# Reading the interface: a minibinder against a DUF3846 protein

A phenylalanine near the end of the target chain, met by a loop and both interface helices of the starting binder, marks this site on a DUF3846 domain-containing protein from Eubacteriales. The starting design is a 73-residue minibinder. All structures and binding effects here are computed, and would need confirming by experiment.

Target sequence: MDMFDENVVLCVSNSYEKKYYFNPDFDKLPDDVKNELKIMCVLFTEEVGGILDMEFDEEGNLLFKSSADEGDLLYDEIACGMLVKKYQYEKRELLESLEMFFKVFFLGME

Starting binder: LPNKNRSPEVVRAFWSLFYLMEELVRVLRAKGGRGEEEGMASAVKALRRILAAEDSEEVLREFREAIERIRAQ

Predicted complex (target, then binder):
């Protein structure tokens, strides 16, 4: 249930600024995992534009939150939704491993 | 927490732990999610033992054994 006040940001890809943010709280992930995540996020926004914000909710689910600036007439919400589903299928092992990492390191240590 | 000023040995142990968690994910998927509670408990135990400066090779070996027990169920 997404009624909680805050999620934990993992990373953000911004096609408008051509910038990628990675939350340093996750710096201990293996380098190849961080690289694969960056490539996935950057390619997502190169294909459909806008901004992709990857966040963990309180239950440890890793969410794709895509959006666009208000004046972006080229942003296609349907295409974004389809690409999210494609990535969730193709990258299932990566995404599920990141969810387990979050649950163990951030939730399990409480 | 886990990412603060750790020795290179501890950092390598964290990477190995992550890769074992990847293997656990594959095992749980093949079993339709059966064993998830046991798997998560084993992973948390492994992390706590590494942070307590126990022998990382022994900790990781025992976690791998737990994963294999779950696979065999």

Mutations are always in the binder. Each design is made from, and compared with, the reference, meaning the best design so far.

## Design 1: Leu47Trp

Leu47, in binder helix 2, rests against target Val104 and Phe105. Does the Leu47Trp variant lose affinity for the target?

Prediction: Yes, much affinity is expected to be lost. No reliable bound structure emerges, so the cause is uncertain, but the bulky indole may not fit where leucine does. The starting design remains the reference.

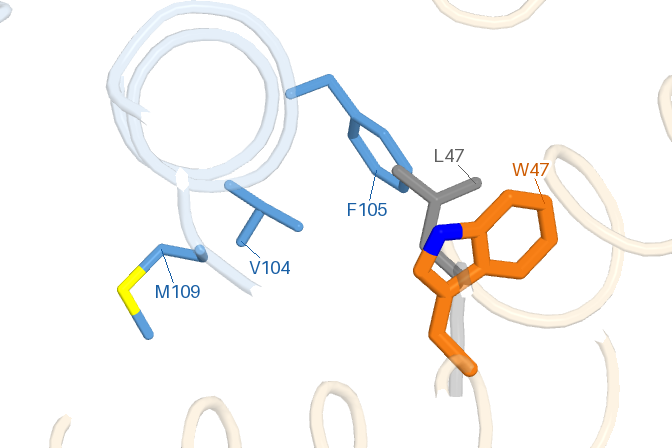
Leu47Trp, with the old side chain in gray, the new one in orange, and target Val104, Phe105 and Met109 in blue. Throughout, dashed lines are the polar contacts of just the one model drawn; only those that persist from model to model count as bonds in the text.

## Design 2: Trp15Gln

Trp15, in binder helix 1, lies against target Pro30 and Asp31 and hydrogen-bonds to the Lys28 backbone. How should Trp15Gln be ranked against the reference?

Prediction: Far below it, with no trustworthy placement on the target. Glutamine can donate hydrogen bonds, but perhaps cannot replace the reach and broad surface of the indole in this design. Tryptophan stays.

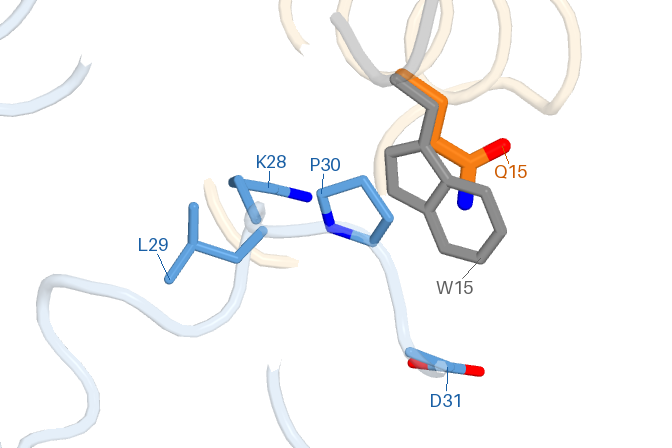
Trp15Gln, laid onto the reference pose, beside target Lys28, Leu29, Pro30 and Asp31.

## Design 3: Val44Phe

Val44, in binder helix 2, touches target Val104. After Val44Phe, does the binder bind more or less avidly?

Prediction: Much less avidly, the modelling suggests. The complex is too uncertain to assign contacts. Several binder side chains already surround target Val104, so a phenyl ring plausibly overcrowds it. Valine is kept.

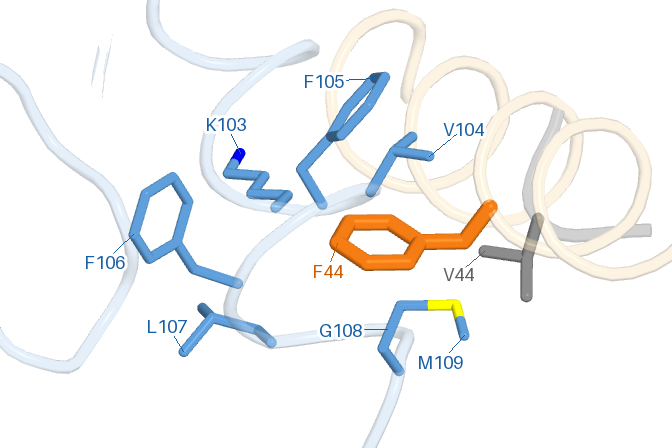
Val44Phe, laid onto the reference pose, alongside target residues Lys103 through Met109.

## Design 4: Glu22Leu

Glu22, in binder helix 1, only grazes target Val33 and Ser97. Is Glu22Leu expected to be affinity-enhancing or affinity-reducing?

Prediction: Expected to be strongly enhancing. Leu22 settles against target Glu93 and Ser97, and binder Val25 also gains contact with Ser97. Leucine probably fills this space better while removing a negative charge near Glu93. This design becomes the reference.

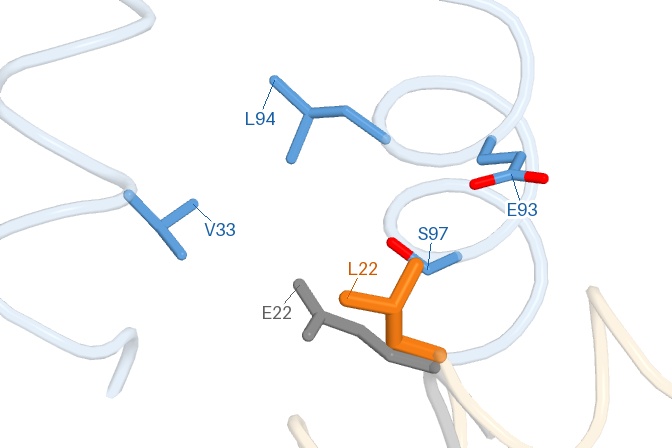
Glu22Leu among target Val33, Glu93, Leu94 and Ser97.

## Design 5: Trp15Gln

With Leu22 present, binder Trp15 touches target Pro30 and Asp31 but shows no hydrogen bond to Lys28. What's the likely effect of Trp15Gln here?

Prediction: Likely no real change in computed binding. Gln15 retains contact with Pro30 alone. The contrast with Design 2 suggests that Leu22 makes the interface less dependent on tryptophan: a mutation's cost depends on its background. The reference is unchanged.

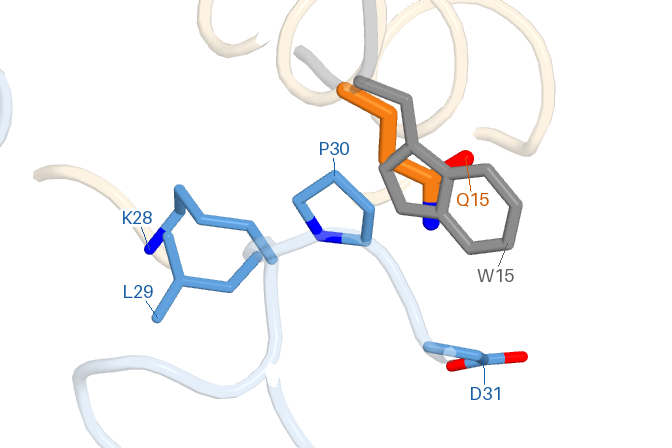
Trp15Gln next to target Lys28, Leu29, Pro30 and Asp31.

## Design 6: Leu24Phe

Leu24, in binder helix 1, leans on target Met100. How would you characterise the binding outcome of Leu24Phe?

Prediction: Severely impaired binding is expected, and no dependable complex is obtained. Both side chains are hydrophobic, so the difficulty is probably the size or flat shape of the ring. Leucine stays.

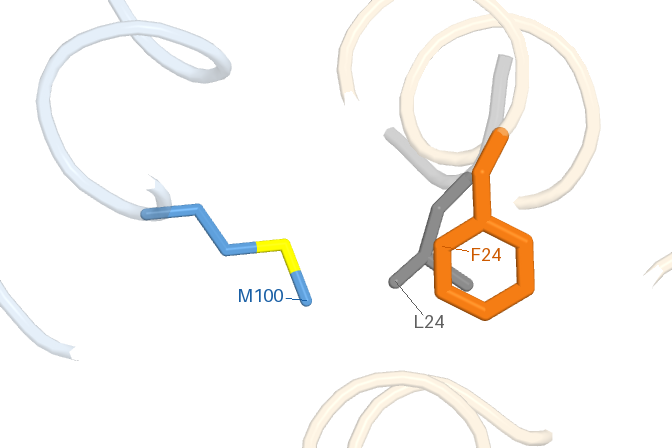
Leu24Phe beside target Met100.

## Design 7: Tyr19Asp

Tyr19, in binder helix 1, sits against target Pro30 and hydrogen-bonds to Asp32. Does the Tyr19Asp variant lose affinity for the target?

Prediction: Yes, a large loss is computed, leaving the binding arrangement unresolved. Aspartate has no ring to cover Pro30 and would presumably repel Asp32. The mutation is not carried forward.

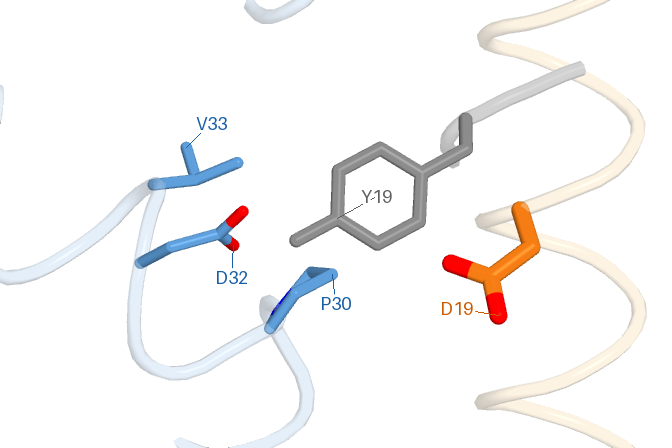
Tyr19Asp with target Pro30, Asp32 and Val33.

## Design 8: Phe14Asp

Phe14, in binder helix 1, contacts target Lys28 and Phe105. How should Phe14Asp be ranked against the reference?

Prediction: Far below it, and the binder cannot be placed with confidence. Aspartate might in principle pair with Lys28, but trading a hydrophobic ring for a charge beside Phe105 probably costs more. Phe14 remains.

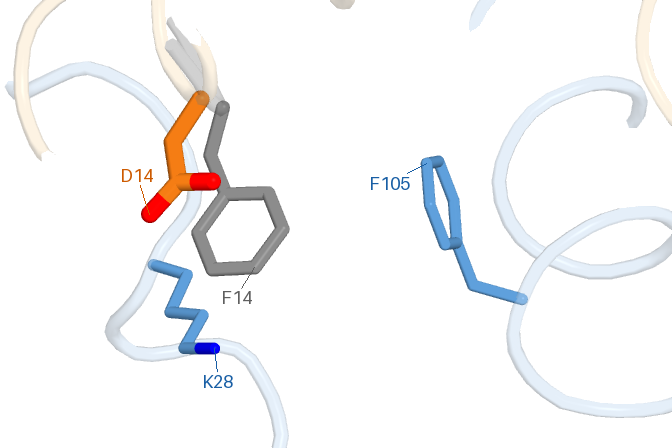
Phe14Asp near target Lys28 and Phe105.

## Design 9: Arg6Gln, Leu24His and Arg26Glu

Binder loop residue Arg6 forms a salt bridge with target Asp27. In binder helix 1, Leu24 touches target Met100, while Arg26 lies against target Glu93 and forms a salt bridge with it. After Arg6Gln, Leu24His and Arg26Glu, does the binder bind more or less avidly?

Prediction: Much less avidly, it seems, with no credible modelled complex. Both salt bridges lose their positive partner, Glu26 may repel Glu93, and histidine brings polarity toward Met100. No single mutation can be blamed, and none is kept.

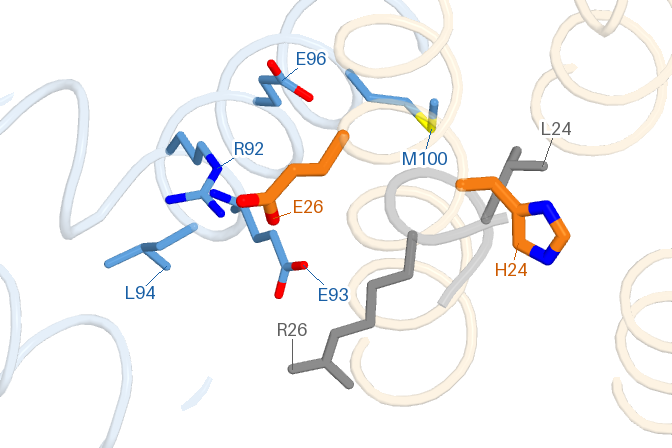
Arg26Glu and Leu24His, laid onto the reference pose, with target Arg92, Glu93, Glu96 and Met100.

## Design 10: Arg6Tyr, Trp15Gln and Ala41Arg

Binder Arg6 pairs with target Asp27, Trp15 touches target Pro30 and Asp31, and Ala41 in binder helix 2 makes no consistent contact. Are Arg6Tyr, Trp15Gln and Ala41Arg together expected to be affinity-enhancing or affinity-reducing?

Prediction: Expected to be enhancing. Tyr6 lies along target Lys28, Gln15 touches Pro30, and Arg41 has no regular partner on the target. Since Trp15Gln alone is neutral in this background, the tyrosine contact is a plausible contributor, but its effect is not isolated. All three mutations enter the reference.

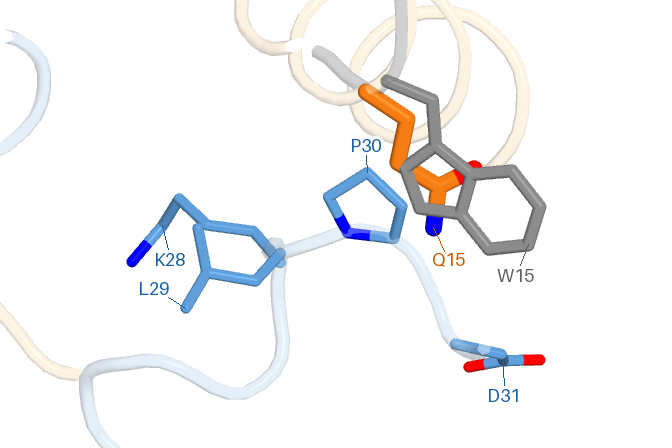
Trp15Gln shown with target residues Lys28 through Asp31.

## Design 11: Phe14Ile

Binder Phe14 still meets target Lys28 and Phe105. What's the likely effect of Phe14Ile?

Prediction: Likely a gain in computed binding. Ile14 keeps both partners while contacts shift elsewhere. Binder Pro2 reaches target Phe106, and binder Leu47 and Arg48 reach target Met109. Binder Leu1, Ala43 and Val44 ease away from target Phe105, Val104 and Leu107, respectively.

The smaller side chain may let the binder settle differently while preserving the hydrophobic character that aspartate lacks. This design becomes the reference.

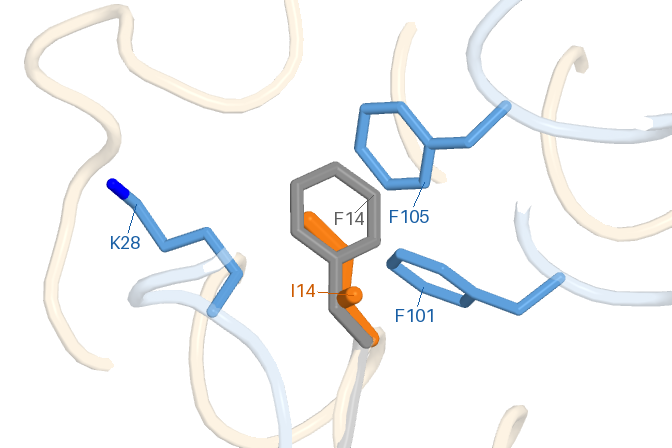
Phe14Ile with target Lys28, Phe101 and Phe105.

## Design 12: Tyr6Phe, Met21Ile and Ala43Leu

Binder Tyr6 touches target Lys28; Met21 in helix 1 contacts target Met100, Phe101 and Val104; and Ala43 in helix 2 just brushes Val104. How would you characterise the binding outcome of Tyr6Phe, Met21Ile and Ala43Leu?

Prediction: Essentially unchanged binding is expected. Phe6 keeps Lys28 and adds target Phe105, Ile21 exchanges Val104 for target Ser97, and Leu43 meets Met100 and Val104. Helix 1 gains further contacts, but binder Val25 loses target Met100, and binder Leu47 and Arg48 lose target Met109. Gains and losses may cancel, and the reference stands.

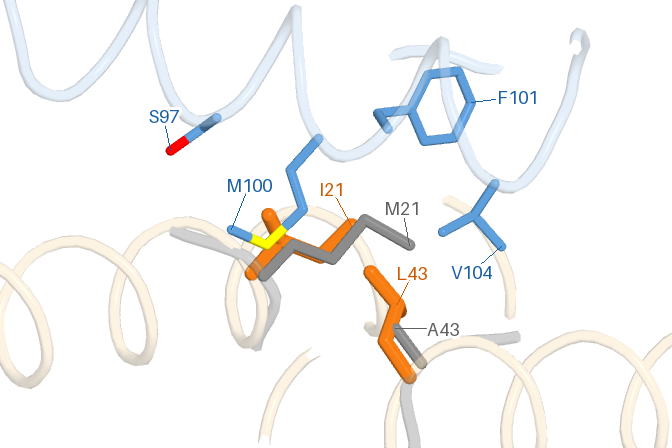
Met21Ile and Ala43Leu with target Ser97, Met100, Phe101 and Val104.

## Design 13: Leu1Pro, Leu24Ile and Arg48Asn

The binder's terminal Leu1 grazes target Met109, and Leu24 contacts target Met100. Arg48, in binder helix 2, touches Met109 and hydrogen-bonds to the target Gly108 backbone. Does the variant with Leu1Pro, Leu24Ile and Arg48Asn lose affinity?

Prediction: Yes, modelled affinity falls sharply, and no clear binding geometry is found. Asparagine may be too short to reach Gly108, and isoleucine may fit Met100 poorly, but these effects cannot be separated. All three mutations are dropped.

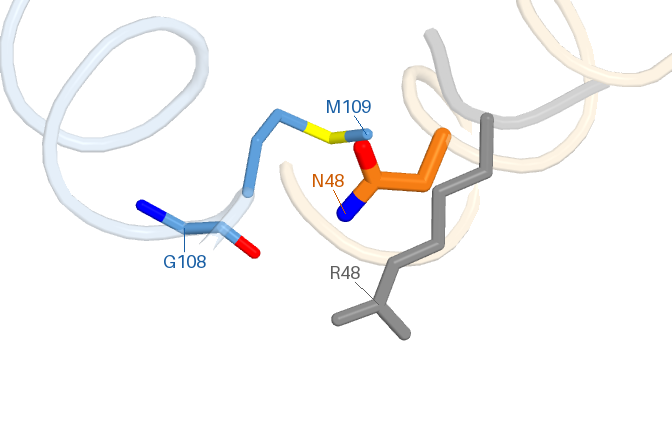
Arg48Asn, laid onto the reference pose, beside target Gly108 and Met109.

## Design 14: Phe18Arg

Phe18, in binder helix 1, nestles among target Leu29, Pro30, Val33, Ser97, Leu98 and Phe101. How should Phe18Arg be ranked against the reference?

Prediction: Far below it. The binder adopts a different pose, with Arg18 against target Met100, Val104 and Met109 and near the similarly charged Lys103. The largely hydrophobic pocket probably cannot accommodate a buried charge. Phenylalanine is retained.

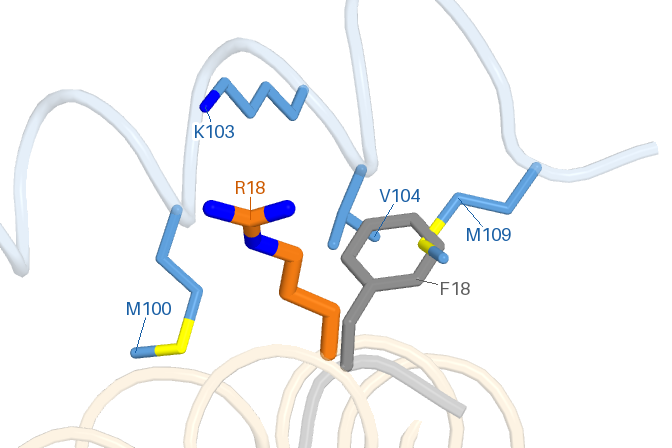
Phe18Arg, with the reference binder laid onto the new pose, near target Met100, Lys103, Val104 and Met109.

## Design 15: Asn3Met

Asn3, in the binder's opening loop, makes only glancing contact with target Asp25 and Lys28. After Asn3Met, does the binder bind more or less avidly?

Prediction: Apparently neither; modelled binding looks unchanged. Met3 rests against Asp25, but a nonpolar contact with a charged loop residue probably offers little. The reference keeps asparagine.

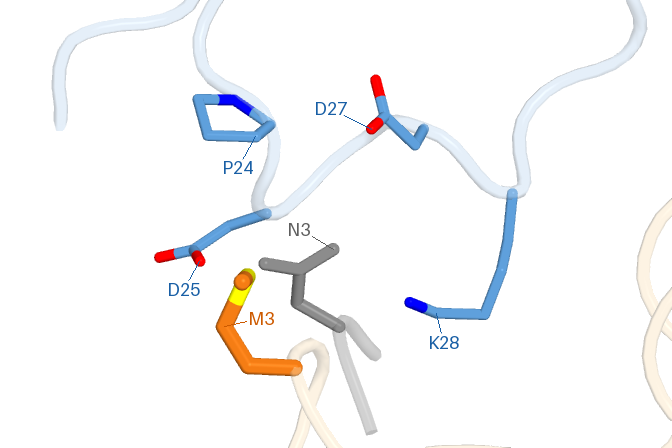
Asn3Met near target Pro24, Asp25, Asp27 and Lys28.

## Design 16: Val25Ala

Val25, in binder helix 1, fits against target Glu96, Ser97 and Met100. Is Val25Ala expected to be affinity-enhancing or affinity-reducing?

Prediction: Expected to be strongly reducing. Ala25 only skims Met100, although binder Ala43 gains contact with target Val104. Shortening the side chain probably leaves a gap against the target helix. Valine stays.

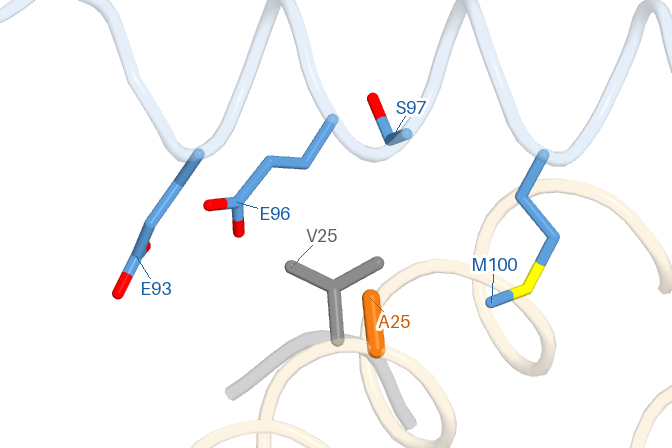
Val25Ala with target Glu93, Glu96, Ser97 and Met100.

## Design 17: Asn3Gly

Binder Asn3 lightly touches target Asp25 and Lys28. What's the likely effect of Asn3Gly?

Prediction: Likely no real change in computed binding. Gly3 just brushes Asp25, while binder Pro2 gains contact with Asp25 and binder Ile14 with target Phe101. Together with Asn3Met, this suggests that the side chain here matters little. The reference is retained.

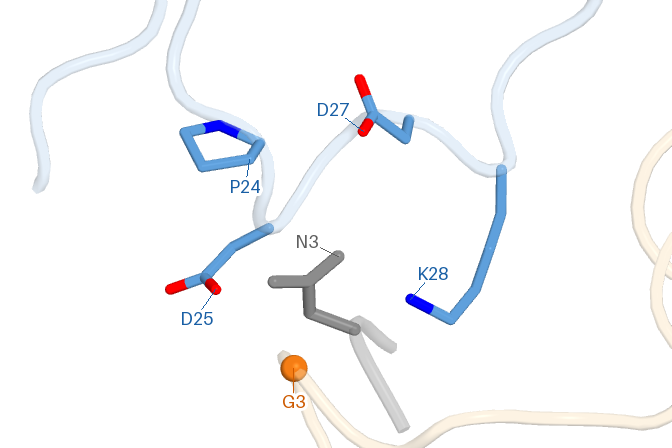
Asn3Gly near target Pro24, Asp25, Asp27 and Lys28.

## The overall ranking

Design 11 ranks highest, with predicted binding far better than that of the start and a confidently modelled interface. It carries Arg6Tyr, Phe14Ile, Trp15Gln, Glu22Leu and Ala41Arg.

Final binder: LPNKNYSPEVVRAIQSLFYLMLELVRVLRAKGGRGEEEGMRSAVKALRRILAAEDSEEVLREFREAIERIRAQ

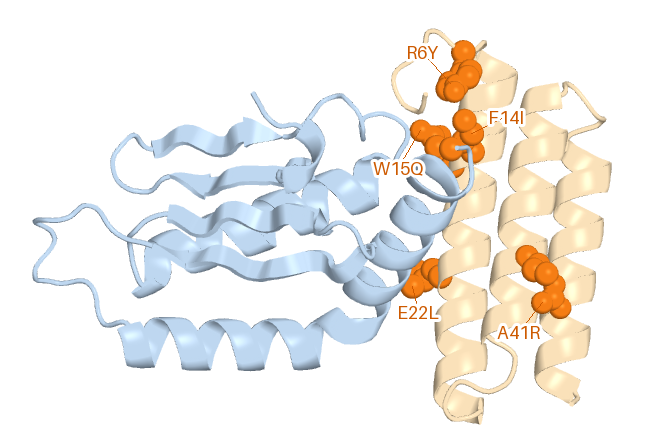
The whole final complex, with the target in pale blue, the binder in pale orange, and side chains that differ from the start as orange spheres.

## What this target wants from a binder

The predictions favor a closely fitted hydrophobic face on binder helix 1. Phe18 occupies the pocket, Ile14 meets target Phe105, and Met21, Leu22, Leu24 and Val25 cover the target helix from Glu93 to Val104. On binder helix 2, they favor moderately sized aliphatic side chains at positions 44 and 47, against target Val104.

Around this core, the favored design keeps hydrogen bonds from binder Tyr19 to target Asp32 and from binder Arg48 to the target Gly108 backbone. Binder Arg26 and Arg29 form salt bridges with target Glu93 and Glu96, though none of these arginines is tested alone. Binder position 3 tolerates methionine or glycine, and position 15 accepts glutamine once Leu22 is present.

The predictions disfavor the charged residues examined at binder positions 14, 18, 19 and 22, bulky aromatic rings at 24, 44 and 47, and shrinking Val25 to alanine.